Minibinder substitutions against an Actinomycetes DUF985 domain-containing protein

The target is a DUF985 domain-containing protein from Actinomycetes.

Target sequence: MNPLTREEIAQLLDLSELDQEGGLHRQTYADEYSTAIYYLVGGDQWSELHRLSGPEVYHWYAGAPLLLVEIDESGERRETILGNDLRAGQRPQHVVKAGVWQGSMSLGEWTLLGTTMAPGFSWEGFEIASKEMQDAYGIKSLQKHDEGK

Starting binder: MSREELIKKAKEFAERQAKKLTGGKEFKAKFIVFEGVEFLVVKLRVYAPNGEKLYYLSVLINKEGEVTLYIQDVKGNTLKLEKIGSEEELDR

Structure prediction before any mutation:
């Protein structure tokens, strides 16, 4: 059985680029109480450092583990590895509290997640970190390097 | 140790892990480096000489200097996820 590629997953789940934050997504549910999405990161894409006015619950579904970086309002930094290897200390679910800066990257080819928010996501509650903050505290890609030995 | 030197050591460590996985056979590798203020991730995609994907590795180094090694096969299965110690382990 051939492994799914990031491109195949995006096609099968009808995912598109997530503005400002990065990665691929599709909102699968929304009402007056909550929203839910599929979220796919990998390759040279990652979730840019941002914060939300409400809490966001991450649900790991498949692929490689996700490295999630959080920076709270006191400036304290936390790293969480989301995945299904419970014996290695991974957990498939994690809550990012409202107002906490968050960014994430896949540790492999791709990571497929869901996220839910209650109250639901709104662009009014979304804040992308400035370039200065991204450079200082965010995830940076230097570039793809070195083929061969 | 400088950040550039740390990246170099992490890349060399990842290559040694790839050599172990391939049994010493020739392989091609592509690196992707992600750098934050308080962490470094060196990702390595390992291919056979003919371009066939073989493995995906990540070496994560956190702000305390603790190193984690992740290895994935072509089916997406985790072959290894292990805290291997401090940055000094990158020389081994």
């Amino acid at each position: 059985m051939n492994p799914l590629t990031r491109e195949e997953i995006a096609q099968l789940l009808d995912l598109s680029e997530l503005d400002q934050e990065g990665g691929l997504h599709r909102q699968t549910y929304a009402d007056e109480y909550s929203t839910a999405i599929y979220y796919l990161v990998g390759g040279d894409q990652w979730s840019e450092l941002h914060r939300l006015s409400g809490p966001e619950v991450y649900h790991w579904y498949a692929g490689a583990p996700l490295l999630l970086v959080e920076i709270d309002e006191s400036g304290e930094r936390r790293e969480t590895i989301l995945g299904n290897d419970l014996r290695a200390g991974q957990r498939p679910q994690h809550v990012v509290k409202a107002g906490v800066w968050q960014g994430s990257m896949s540790l492999g080819e791709w990571t497929l997640l869901g996220t839910t928010m209650a109250p639901g996501f709104s662009w009014e509650g979304f804040e992308i970190a400035s370039k200065e903050m991204q450079d200082a505290y965010g995830i940076k890609s230097l570039q793809k390097h070195d083929e061969g030995k | 140790m400088s950040r550039e030197e740390l990246i170099k050591k992490a890349k060399e460590f990842a290559e040694r892990q790839a050599k172990k996985l391939t049994g010493g056979k020739e392989f091609k590798a592509k690196f992707i480096v992600f750098e934050g203020v308080e962490f470094l991730v060196v990702k390595l995609r390992v291919y056979a000489p003919n371009g066939e994907k073989l493995y995906y590795l990540s070496v994560l180094i956190n702000k305390e200097g603790e190193v984690t090694l992740y290895i994935q096969d072509v089916k997406g299965n985790t072959l290894k996820l292990e805290k291997i110690g401090s940055e000094e382990e990158l020389d081994r």

All structures here are models, and every effect on binding is predicted from them rather than measured.

The first design changes L to Q at position 81 of the binder, where leucine rests against target A88 and Q90. The calculation favors it, making it the current lead. Glutamine hydrogen-bonds to target Q90, suggesting that an amide suits this polar loop residue better than a hydrocarbon does.

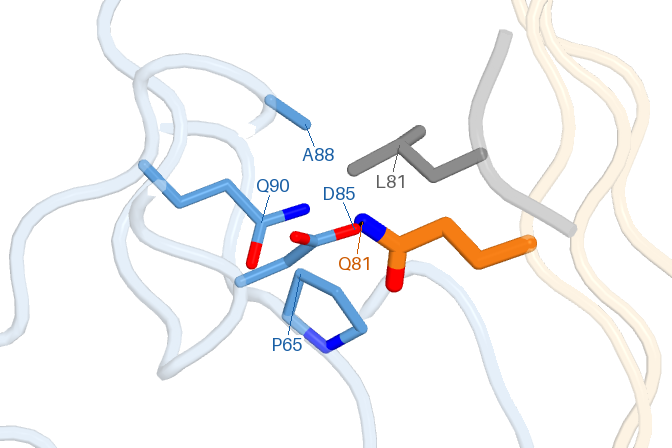
L to Q at position 81 near target A88 and Q90, with the old side chain gray, the new one orange and target residues blue. Throughout, dashed lines are the polar contacts of just the one model drawn; the description keeps to bonds found in a majority of the models.

Next come F to L at position 31 and I to M at position 32, in the binder's first strand. F31 lies against target D146, while I32 grazes target D44, S141 and Q143. Computed binding goes up, and both are kept. L31 only brushes target G148, and M32 target D44, so the contacts do not explain the gain.

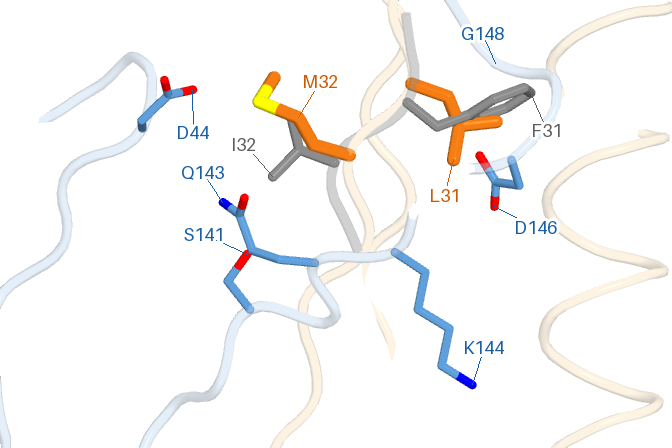
F to L at position 31 and I to M at position 32, near target D44, D146 and G148.

On the same strand, K to R at position 30 replaces a lysine that touches target K149. The prediction is essentially unchanged, and the current lead stays. Arginine keeps the charge and skims target D44, H145 and D146, apparently adding little.

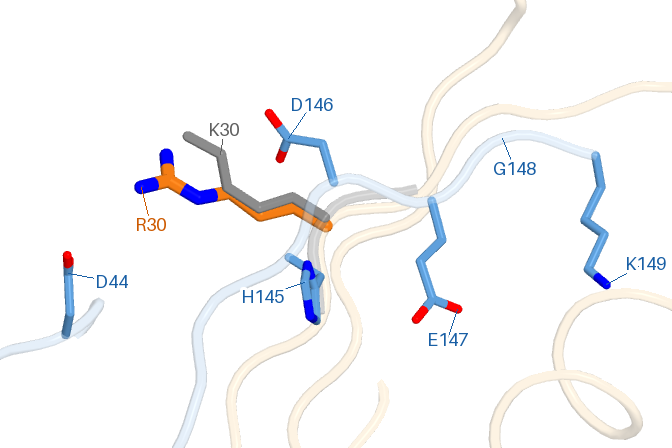
K to R at position 30, near target D44, H145, D146 and K149.

Q to N at position 72 shortens a fourth-strand residue that contacts target A64 and hydrogen-bonds to the backbone of target E109. The result is a large predicted loss. Asparagine scarcely reaches target A64, L107 and G108, and is probably too short to keep that bond in this pose.

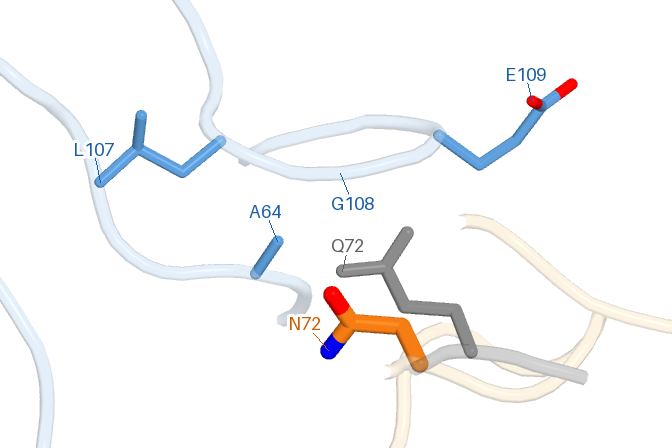
Q to N at position 72, near target A64 and E109.

Another design pairs L to F at position 31 with K to Y at position 75. L31 brushes target G148, and loop residue K75 lies against target P3. A predicted gain makes this the current lead. F31 grazes target D146, while Y75 covers target M1, N2 and P3 and hydrogen-bonds to the M1 backbone. The tyrosine's broad ring may help, though neither substitution is tested alone.

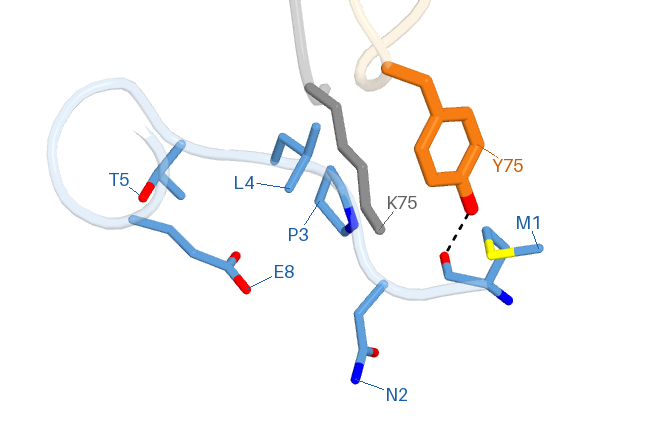
K to Y at position 75, beside target M1, N2 and P3.

Q to N at position 72 is now made in this background, where glutamine touches target A64. Computed binding goes down sharply. Asparagine keeps that contact and bonds to the backbone of target L107, while binder K43 trades a bond to the target's backbone at G108 for one at G43. These exchanges do not readily explain so large a drop.

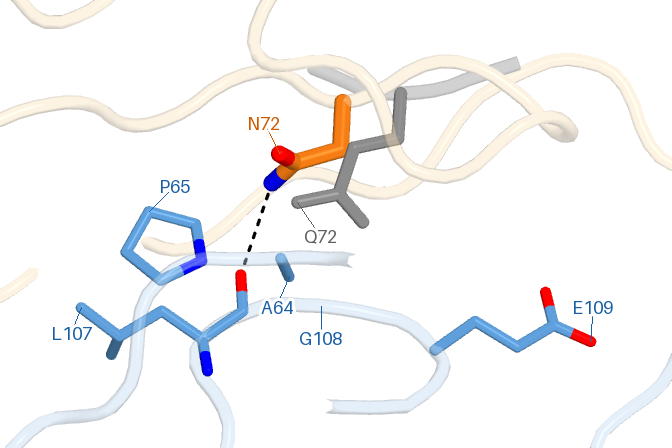
Q to N at position 72, near target A64, L107 and G108.

The next design combines E to Q at position 35, E to D at position 38 and S to M at position 58. Binder E35 and E38 form salt bridges with target K140 and R77 respectively, and S58 hydrogen-bonds to the backbone of target L107. It is strongly disfavored by the calculation. Both bridges disappear, along with the backbone pairing to K140, and M58 touches L107 without bonding. Any of these polar losses could be responsible.

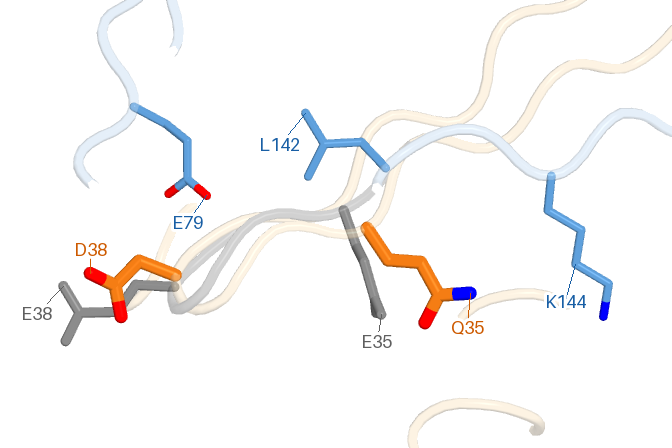
E to Q at position 35 and E to D at position 38 near target E79 and L142, with the old binder laid onto the new pose.

Q to N at position 72 is then joined by Y to K at position 75. Q72 contacts target A64, and Y75 covers the target's first three residues. A large predicted loss follows. N72 still meets A64, but K75 retains only target P3. The smaller footprint may matter, although N72 alone already fares poorly here.

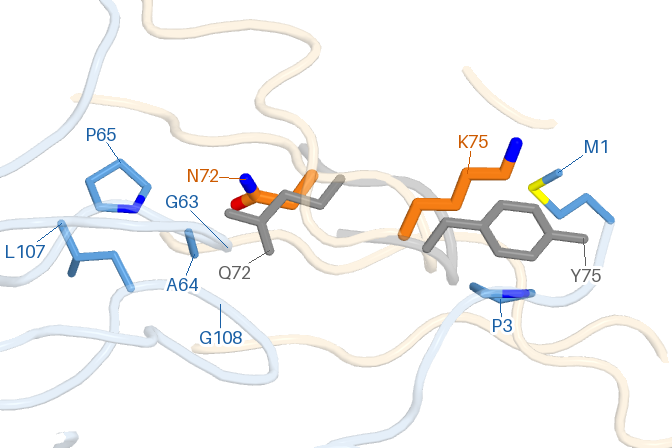
Q to N at position 72 and Y to K at position 75, near target M1, P3 and A64.

F to K at position 31 comes with Y to N at position 56, in the third strand. F31 grazes target D146, and Y56 leans on target E109. Computed binding falls steeply. K31 makes no lasting contact, while N56 still touches E109. Losing aromatic surface at either site is a plausible cause, but the contacts reveal little.

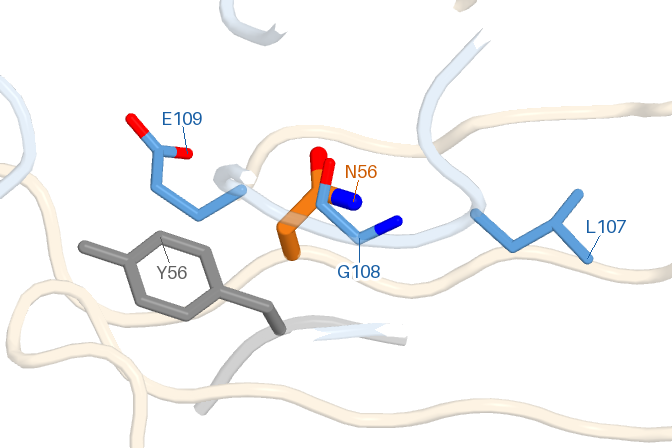
Y to N at position 56, near target L107, G108 and E109.

F to K at position 31 is also tried with F to Y at position 34 and R to H at position 45. F31 skims target D146, F34 nestles among target W46, M105, I139 and S141, and R45 forms a salt bridge with target E109. The calculation strongly disfavors the set. The binder shifts, Y34 hydrogen-bonds to target E79, K31 makes only glancing contacts and H45 has no steady partner. Losing the bridge and the backbone pairing with target K140 and L142 probably outweighs the new bonds.

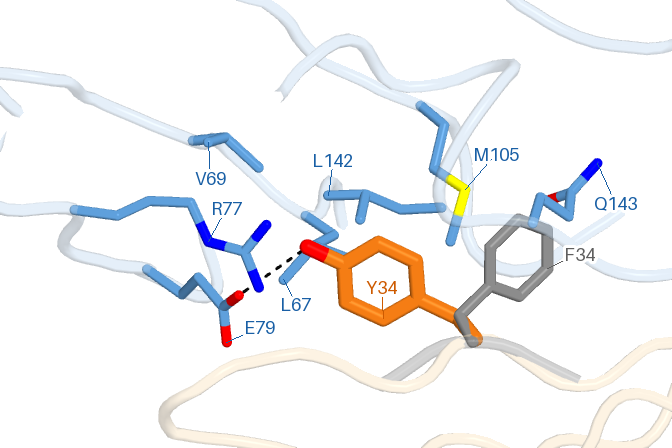
F to Y at position 34 near target L67, E79 and M105, with the old binder laid onto the new pose.

K to S at position 43 is combined with Q to N at position 72 and Y to K at position 75. Second-strand K43 bonds to the target's backbone at S106 and G108, Q72 touches target A64, and Y75 covers target M1 through P3. Computed binding goes up, and all three enter the current lead.

The binder settles into a different pose, with S43 just grazing target M105. N72 bonds to the backbone of target E109, K75 pairs backbones with target L4, and F34 moves onto target L67, V69 and E79. Because the other two substitutions together were strongly disfavored, S43 makes the difference in this background. Removing the long lysine may free the binder to sit where the shorter N72 fits.

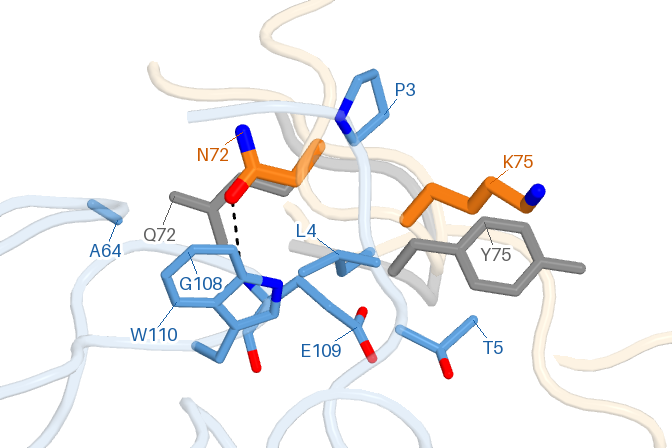
Y to K at position 75 and Q to N at position 72 near target P3, L4 and E109, with the old binder laid onto the new pose.

G to D at position 23 alters a binder loop residue with no stable target contact. Predicted binding holds about level, and the substitution is not kept. Aspartate also finds no partner, which likely explains the indifference.

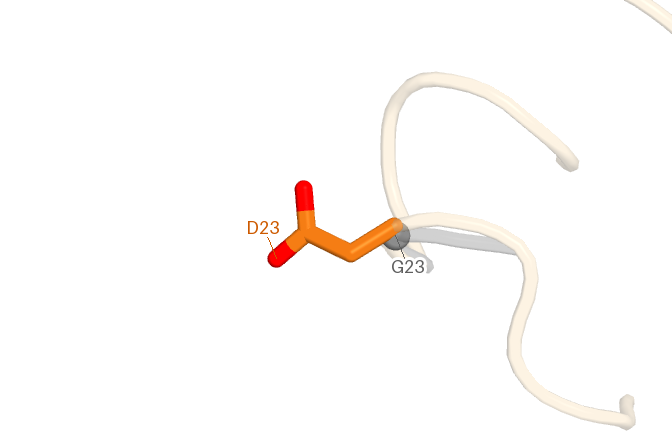
G to D at position 23, with no target residue close enough to draw.

Another design has F to Y at position 34, E to W at position 38 and N to Q at position 72. F34 contacts target L67, V69, E79 and I139, the E38 backbone bonds to target E79, and N72 bonds to the target's E109 backbone. The predicted loss is large. The binder slides toward its earlier pose, with Y34 by target W46 and M105 and Q72 by target A64, while W38 lies across target V69, I71, R77 and E79. Lost backbone bonds to target R77 and E79 may contribute, but no single substitution can be blamed.

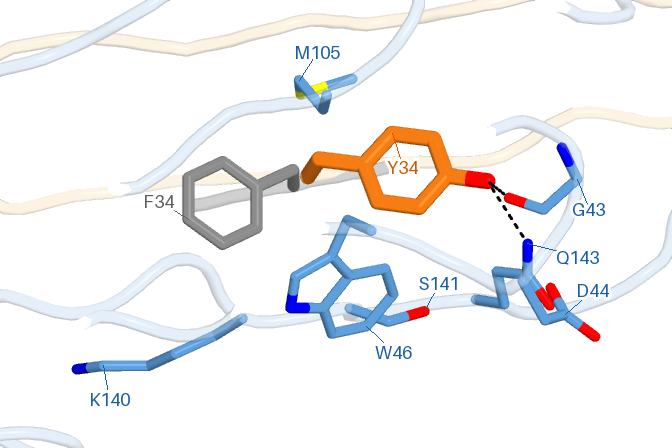
F to Y at position 34 near target G43, W46 and M105, with the old binder laid onto the new pose.

S to W at position 58 accompanies D to K at position 73. S58 bonds to the backbone of target L107, and loop residue D73 brushes target E109. This pair is heavily disfavored by the calculation. No reliable pose emerges, so the new contacts are unknown, though tryptophan may be too bulky for the serine's place.

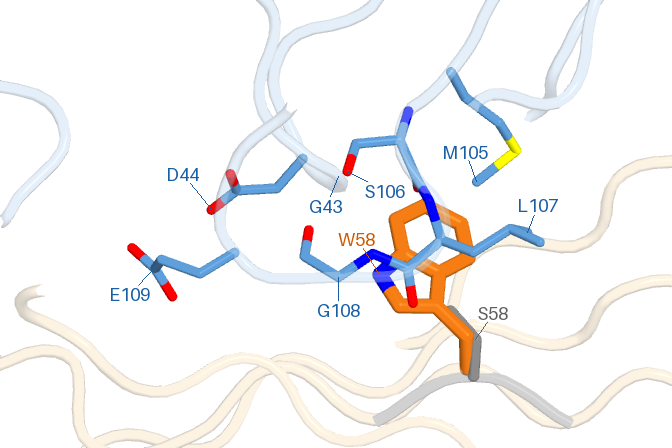
S to W at position 58 near target M105 and L107, with the variant laid onto the earlier design's pose.

E to M at position 38 is paired with Y to D at position 56. E38 contacts target E79, while Y56 lies against target G43, L107 and G108 and bonds to the G43 backbone. Computed binding drops a long way. The pose changes, M38 meets target V69 and R77, and binder F34 leaves target L67 and V69. D56 bonds to the backbone of target E109 but sits near its negative charge, so repulsion and lost ring packing may both contribute.

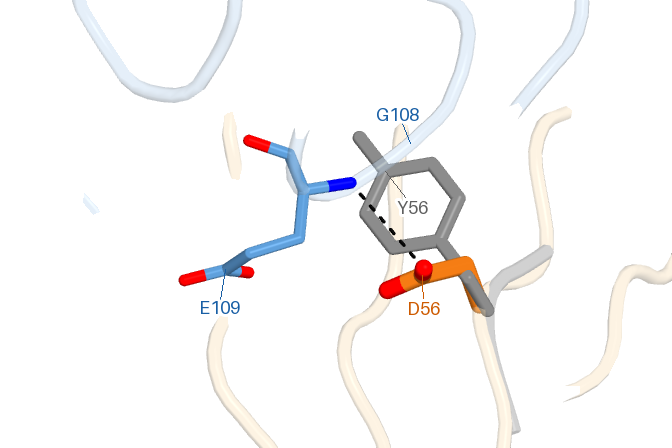
Y to D at position 56 near target G108 and E109, with the old binder laid onto the new pose.

The best design overall differs from the start by carrying M32, S43, N72 and Q81. It has a confidently modelled interface and a large predicted gain over the starting binder.

Final binder: MSREELIKKAKEFAERQAKKLTGGKEFKAKFMVFEGVEFLVVSLRVYAPNGEKLYYLSVLINKEGEVTLYINDVKGNTLKQEKIGSEEELDR

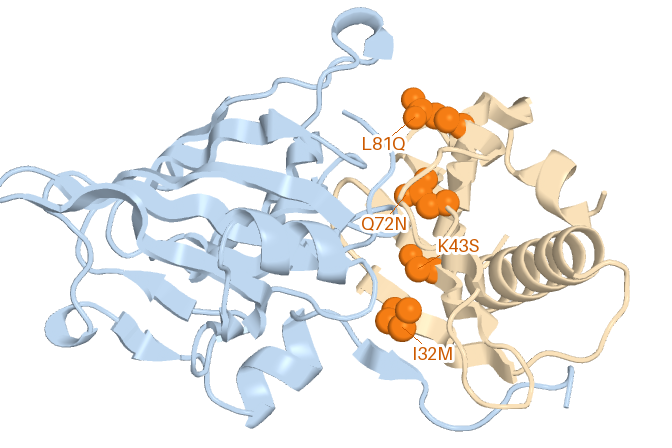
The final complex, with the target pale blue, the binder pale orange and side chains that differ from the start as orange spheres.

The predictions favor a binder whose first strand pairs with the target's backbone at K140 and L142, followed by a loop offering backbone bonds to target E79. Hydrophobic and aromatic side chains carry the packing: binder F34 on target L67, V69 and I139, and binder V41, Y56 and Y70 around target L107. Polar support comes from a small S58 at the target's L107 backbone, positive R45 and K53 beside target E109, and an amide at binder position 81. Binder N72 is favored only in the design with the small S43 and its shifted pose.

Substitutions to avoid in the binder are N72 alongside K43 and, less certainly because they appear only in combinations, tyrosine at 34, histidine at 45, short polar residues at 56, bulky ones at 58, and replacements for E35 or E38.